# Side-chain swaps in a minibinder against an McjB-like domain

A binder at this site must cover nonpolar side chains and exposed backbone along a set of strands and a loop, while also meeting a helix that carries arginines. The target is a microcin J25-processing protein McjB C-terminal domain-containing protein from Actinomycetes, possibly a single domain of it, and the binder is a 67-residue helical miniprotein. All structures and binding outcomes here are computed, not measured.

Target sequence: MPYQVSSPNFTQRVTVSAITAGARLLSKAPPRALRRVLETVRTGAKPASYHETRAARDVILTVSAYARGGSACLPRAIATALLCRVRGVWPEWCVGVLSAPPFTAHAWVEAEQCVVDEPMTSADFTKLMSVSSAPSVALTAA

Starting binder: PSALQELLSILQRNPGAKLSPSNFALLPMIFEMVVDDDADDEDDEEIREARRQTESILKRMKRRARQ

Co-folded model of the target and the binder:
């Protein structure tokens, strides 16, 4: 999983460590609680740009070895969205499946209609649910 | 079609699929979020049937993964 790293300062490290710990706990929460938390936290945030989302994701990957793991996509996506929210923005937080065998459930973030820093594109995923900065009634699973 | 019906369609197109480690925890979570999103449709028999079928498929996949 490619990422680029700038050297985060110690304030960022503390913030990201707290966010990552929270994301790990949230990833174990009941799915409805997780969804409500994300929808609540998103409230008031502006849409994140691709660059803002990628920068947040890169910082998460730099600080947390756990978030680099192949099976850590859910807490990684949660932590990325939460860090974006601390920065005043919100990406599209998504869950779904790969469109081709072997089917793999996945969680990821998008910005500007692009999957952020994954080897695959949005055409490779079937998005089943998302939490975006747009009004919630506008969201429709394809 | 709803997200639940989309999930069911994907699973039906892939009847031999086995739960990988990434699917073991995440796919049931996605199912539950998708069911919650369709809460207003709980009186719709078509949605209830899709829910039952999806749940049955996931249980079979889980049993196969333990073998």
């Amino acid at each position: 999983m490619p990422y680029q790293v700038s050297s985060p300062n110690f304030t960022q490290r503390v913030t990201v460590s707290a966010i990552t710990a929270g994301a790990r706990l949230l990833s174990k929460a009941p799915p409805r609680a997780l969804r409500r938390v994300l929808e609540t936290v998103r409230t008031g945030a502006k849409p994140a740009s691709y660059h803002e989302t990628r920068a947040a994701r890169d910082v998460i990957l730099t600080v947390s070895a756990y978030a680099r793991g192949g099976s850590a996509c859910l807490p990684r996506a949660i932590a990325t969205a939460l860090l974006c929210r601390v920065r005043g923005v919100w990406p599209e937080w998504c869950v779904g499946v790969l469109s081709a065998p072997p089917f793999t459930a996945h969680a990821w973030v998008e910005a500007e209609q692009c999957v952020v820093d994954e080897p695959m594109t949005s055409a490779d995923f079937t998005k089943l649910m998302s939490v975006s900065s747009a009004p919630s009634v506008a969201l429709t699973a394809a | 079609p709803s997200a639940l019906q989309e999930l069911l369609s994907i699973l039906q197109r892939n009847p031999g699929a086995k739960l990988s480690p990434s699917n073991f925890a995440l796919l049931p979570m996605i199912f539950e979020m998708v069911v919650d999103d369709d809460a207003d449709d709980e009186d719709d028999e078509e949605i209830r049937e899709a829910r039952r079928q999806t749940e049955s498929i996931l249980k079979r996949m889980k049993r196969r993964a333990r073998q």

Each step applies its swaps to the reference, the best design so far.

## 1. M29I and A65M

Binder M29, in helix 2, rests against target P31 and L74, while A65 in helix 3 has no steady contact. As long as these swaps are included, the binder is predicted to outbind the starting design, and the variant becomes the reference. I29 keeps P31 but gives up L74, and M65 stays off the target. Contacts do not explain the gain, and neither swap can be credited alone.

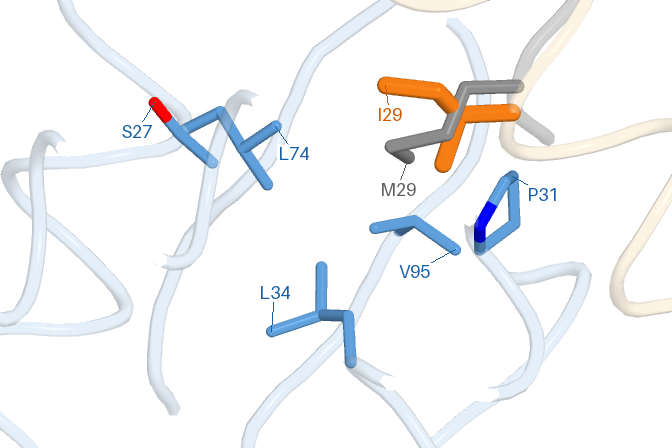
M29I near target P31, L34 and L74, with the old side chain gray, the new one orange and target residues blue. These views use one predicted model apiece and draw its polar contacts as dashes; a bond that most other predictions lack is treated as absent in the text.

## 2. A3S, L11A and N23H

In binder helix 1, A3 grazes target L128 and L11 leans on target F103. Binder N23, in helix 2, hydrogen-bonds to the backbone of target F103 and A105 and lies against F103 and T104. The thing to know about this trio is that it greatly weakens the predicted interaction, so the reference stays. No reliable pose emerges. Lost nonpolar cover on F103 or disturbed hydrogen bonding could be responsible.

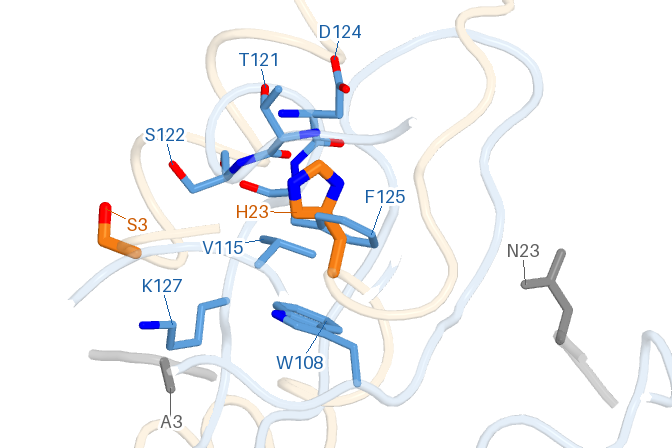
N23H and A3S, overlaid on the reference pose, with target residues including W108, F125 and K127.

## 3. N23Q and F24Y

Binder N23 engages the backbone of target F103 and A105, whereas its neighbor F24 has no lasting contact. Predicted binding after these swaps is far worse than that of the reference, and both are dropped. The variant cannot be placed confidently. Glutamine lengthens the amide side chain and tyrosine adds a hydroxyl, but the effect of either alone is unknown.

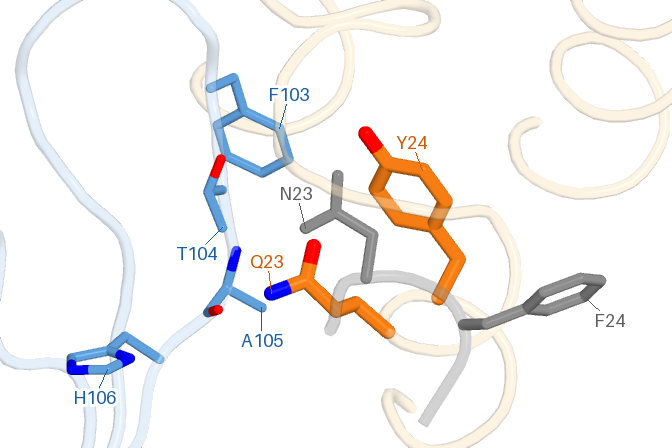
N23Q and F24Y, overlaid on the reference pose, beside target F103 to H106.

## 4. S20A and L26I

Binder S20, in a loop, brushes target T104, and L26 in helix 2 sits against target L74, A105 and H106. This pair disfavors binding in the model and is not kept. I26 retains the same partners, while A20 loses the light touch on T104. Isoleucine branches nearer the backbone and may fit less well, though the missing serine hydroxyl could also matter.

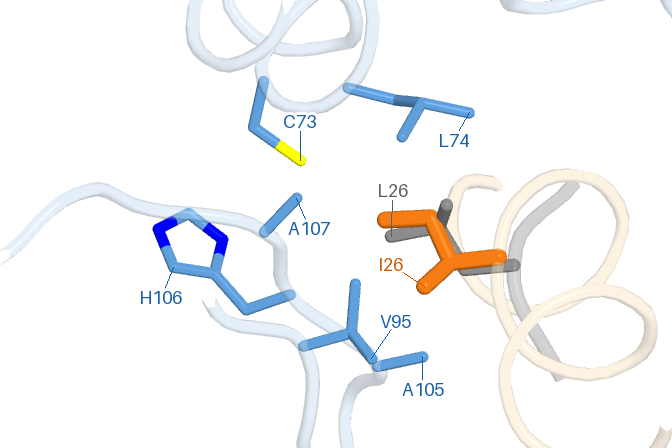
L26I among target L74, A105 and H106.

## 5. I10L and L26K

Binder I10, in helix 1, contacts target V97, F103 and T126, and binder L26 covers target L74, A105 and H106. With both swaps included, the binder is expected to fall far short of the reference, which stands. Its position on the target becomes uncertain. Burying a lysine charge in a largely nonpolar patch is a plausible cost, but the reshaped side chain at 10 may contribute.

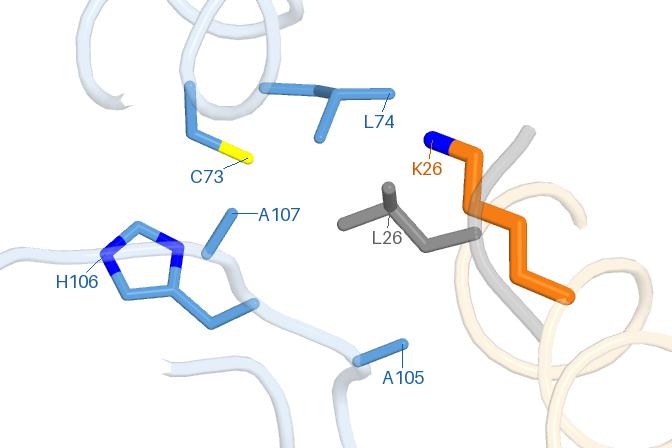
L26K, overlaid on the reference pose, near target L74, A105 and H106.

## 6. L11M and N23G

Binder L11 and N23 both touch target F103, and N23 also bonds to the target backbone. These swaps sharply weaken the predicted interaction and are discarded. No dependable pose is found. Glycine has no side chain to hydrogen-bond with and tends to loosen helices, which offers a likely explanation without clearing L11M.

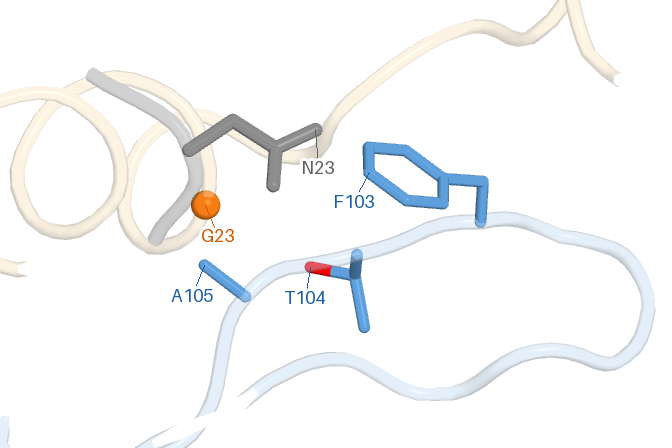
N23G beside target F103, T104 and A105.

## 7. P28T and F31H

Binder P28 and F31 lie in helix 2, neither in steady contact with the target. Computed binding after these swaps is better than that of the reference, and this variant replaces it. The new residues also stay off the target. Elsewhere, binder L19 now meets target F103, and binder N23 settles against target A105 while losing its hydrogen bond to F103. The effect is probably indirect, perhaps because removing a proline lets the helix reseat.

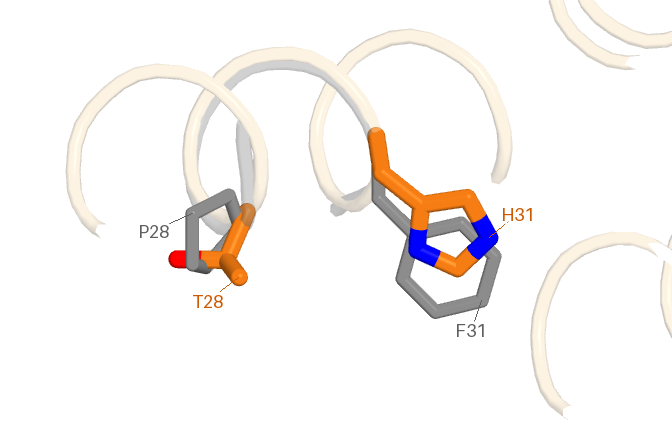
P28T and F31H, with no target residue close enough to draw.

## 8. M33L and D36E

In binder helix 2, M33 contacts target P31, L34, W93 and M129 and has a backbone hydrogen bond with R35. Binder D36 forms salt bridges with target R32 and R35. Together the swaps have a roughly neutral influence on predicted binding, and the reference is unchanged. L33 touches P31, R35 and M129 but not L34 or W93, and E36 pairs only with R32. Keeping a nonpolar residue and an acid here appears to suffice.

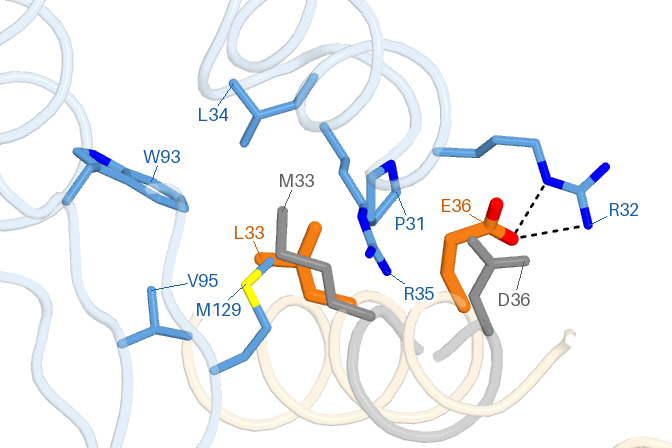
M33L and D36E near target P31, R32, R35, W93 and M129.

## 9. N23Q and I30T

Binder N23 rests on target A105 and bonds to its backbone, while I30 in helix 2 lies over target V95, G96 and L128. As long as this pair is included, the binder is predicted to underperform the reference, so it is set aside. Q23 bonds to T104 instead, T30 loses G96, and binder A3 picks up L128. A smaller, polar threonine probably suits this nonpolar surface poorly, though its effect is not isolated.

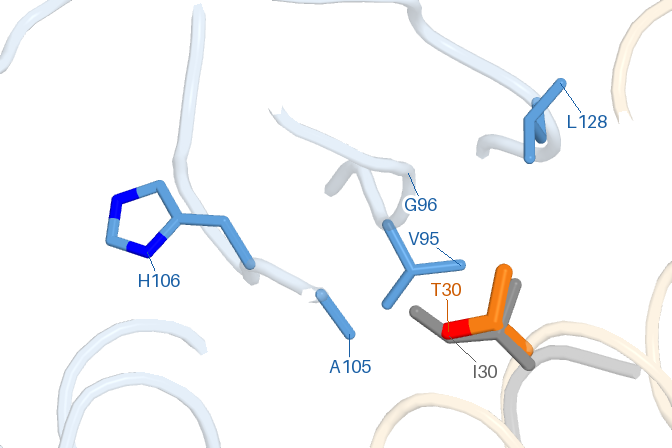
I30T over target V95, G96 and L128.

## 10. R51K and K62R

Binder R51 and K62 belong to helix 3 and make no persistent target contact. The swaps leave the modelled interaction essentially alone and are not adopted. Neither new residue reaches the target, although binder A3 gains contact with target L128. Exchanging like charges away from the interface presumably changes little.

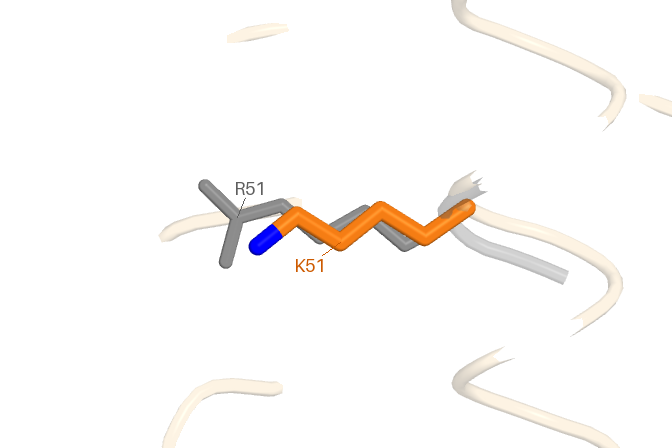
R51K, with no target residue within drawing range.

## 11. L7I and L26K

Binder L7, in helix 1, presses on target L128, and binder L26 on target L74, A105 and H106. Predicted binding after these swaps is far below that of the reference, which is retained. The model finds no trustworthy placement. L26K has now fared badly alongside different partners, strengthening the inference that this patch resists a positive charge.

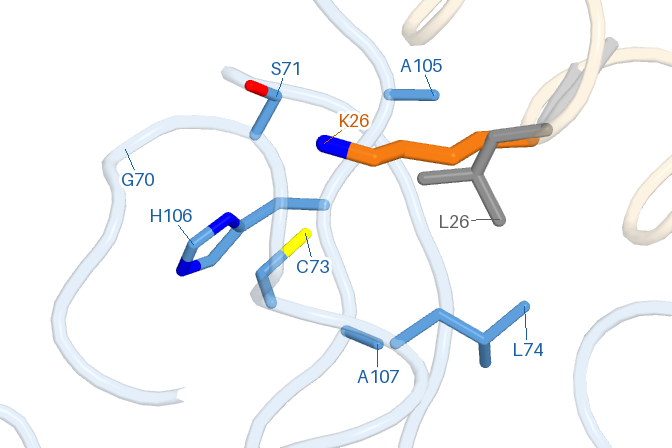
L26K near target C73, L74, A105 and H106.

## 12. S22P, N23Q and L27A

In binder helix 2, S22 skims target S71, N23 bonds to the backbone of target A105, and L27 contacts target F103. This combination favors predicted binding and becomes the reference. P22 still skims S71, A27 still meets F103, and Q23 keeps the A105 bond while lying against T104 and A105. Binder N14 gains a hydrogen bond to the F103 backbone and binder I30 reaches A105, while binder A17 leaves F103.

Proline may steady the start of the helix, and the smaller alanine may make room for glutamine. Given steps 3 and 9, the value of N23Q seems to depend on the accompanying residues.

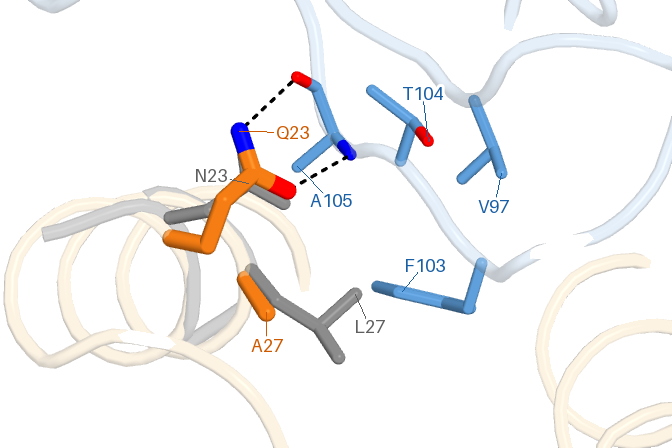
N23Q and L27A beside target V97, F103, T104 and A105.

## 13. P15A and M61W

Neither binder P15, in a loop, nor M61, in helix 3, touches the target steadily. With these swaps, the binder is predicted to trail the reference badly, and they are rejected. No convincing pose remains. Direct contacts offer no explanation, but a looser loop or a bulky tryptophan might disturb the binder's fold.

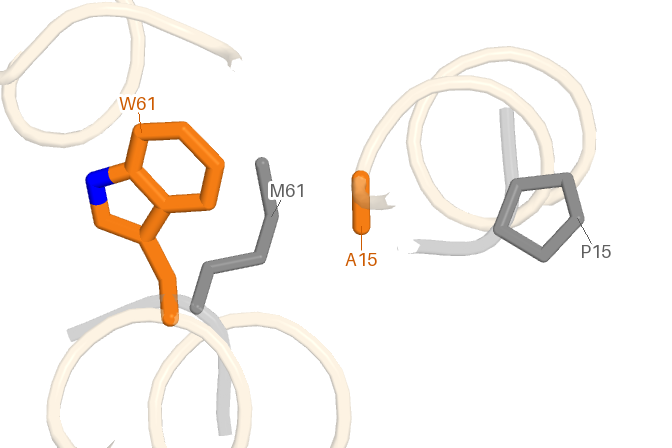
M61W and P15A, overlaid on the reference pose, with no target residue near enough to draw.

## 14. A3L and E6D

In binder helix 1, A3 lightly touches target L128, and E6 lies along target T126 and L128. The pair greatly weakens the computed interaction, so the reference holds. The binding pose is unresolved. Aspartate keeps the charge but offers less reach and helix stability, while leucine could crowd L128.

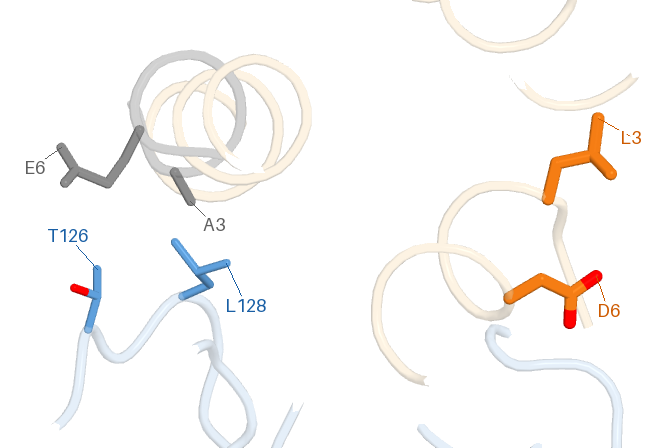
E6D and A3L, overlaid on the reference pose, near target T126 and L128.

## 15. I10L and I30L

Binder I10 covers target V97, F103 and T126, and binder I30 covers target V95, G96, A105 and L128. Expected binding after these swaps is much worse than that of the reference, and neither is carried forward. The variant lacks a reliable placement. Since leucine matches isoleucine in size and is similarly nonpolar, shape probably matters at one or both positions.

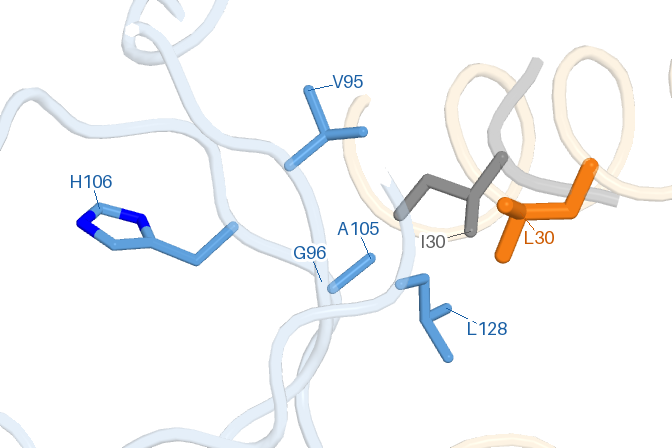
I30L over target V95, G96, A105 and L128.

## 16. N14G and D37E

Binder N14, in a loop, rests on target F103 and bonds to its backbone, while D37 in helix 2 forms a salt bridge with target R35. These swaps strongly disfavor predicted binding, and the reference stays. No pose can be trusted. Glycine removes the bonding amide, and the longer glutamate may misalign the salt bridge, so either could be the cause.

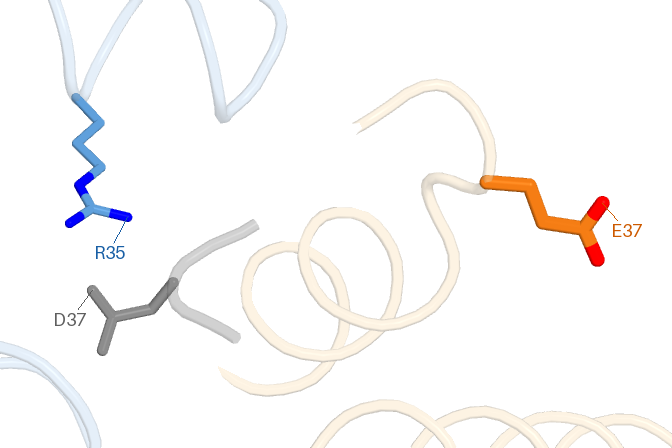
D37E, overlaid on the reference pose, beside target R35.

## The resulting design and the target's preferences

The best design comes from step 12 and carries S22P, N23Q, L27A, P28T, M29I, F31H and A65M. It is predicted to bind far better than the starting design, with a confidently modelled interface.

Final binder: PSALQELLSILQRNPGAKLSPPQFALATIIHEMVVDDDADDEDDEEIREARRQTESILKRMKRRMRQ

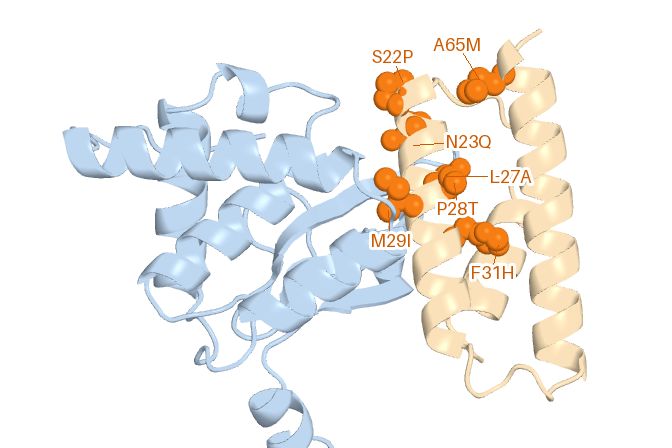
The final complex, with the target pale blue, the binder pale orange and side chains that differ from the start as orange spheres.

The predictions favor a closely shaped nonpolar face: binder I10 and I30 over the target strands, L26 against target L74, A105 and H106, L7 on target L128, and L11, L19 and A27 around target F103. Binder I29 meets target P31, and position 33 appears to accept methionine or leucine.

They also favor polar partners around that face. Amides at binder 14 and 23 bond to the backbone of target F103 and A105, with glutamine at 23 favored only alongside P22 and A27. Acids at binder 36 and 37 pair with target R32 and R35, and binder E6 lies along target T126 and L128.

The predictions argue against lysine at binder 26, threonine at 30, loss of either amide, and exchanging leucine and isoleucine at 7, 10, 26 or 30. Even residues off the interface need care, as steps 7 and 13 show. Every swap is tested in combination, so these preferences remain inferences.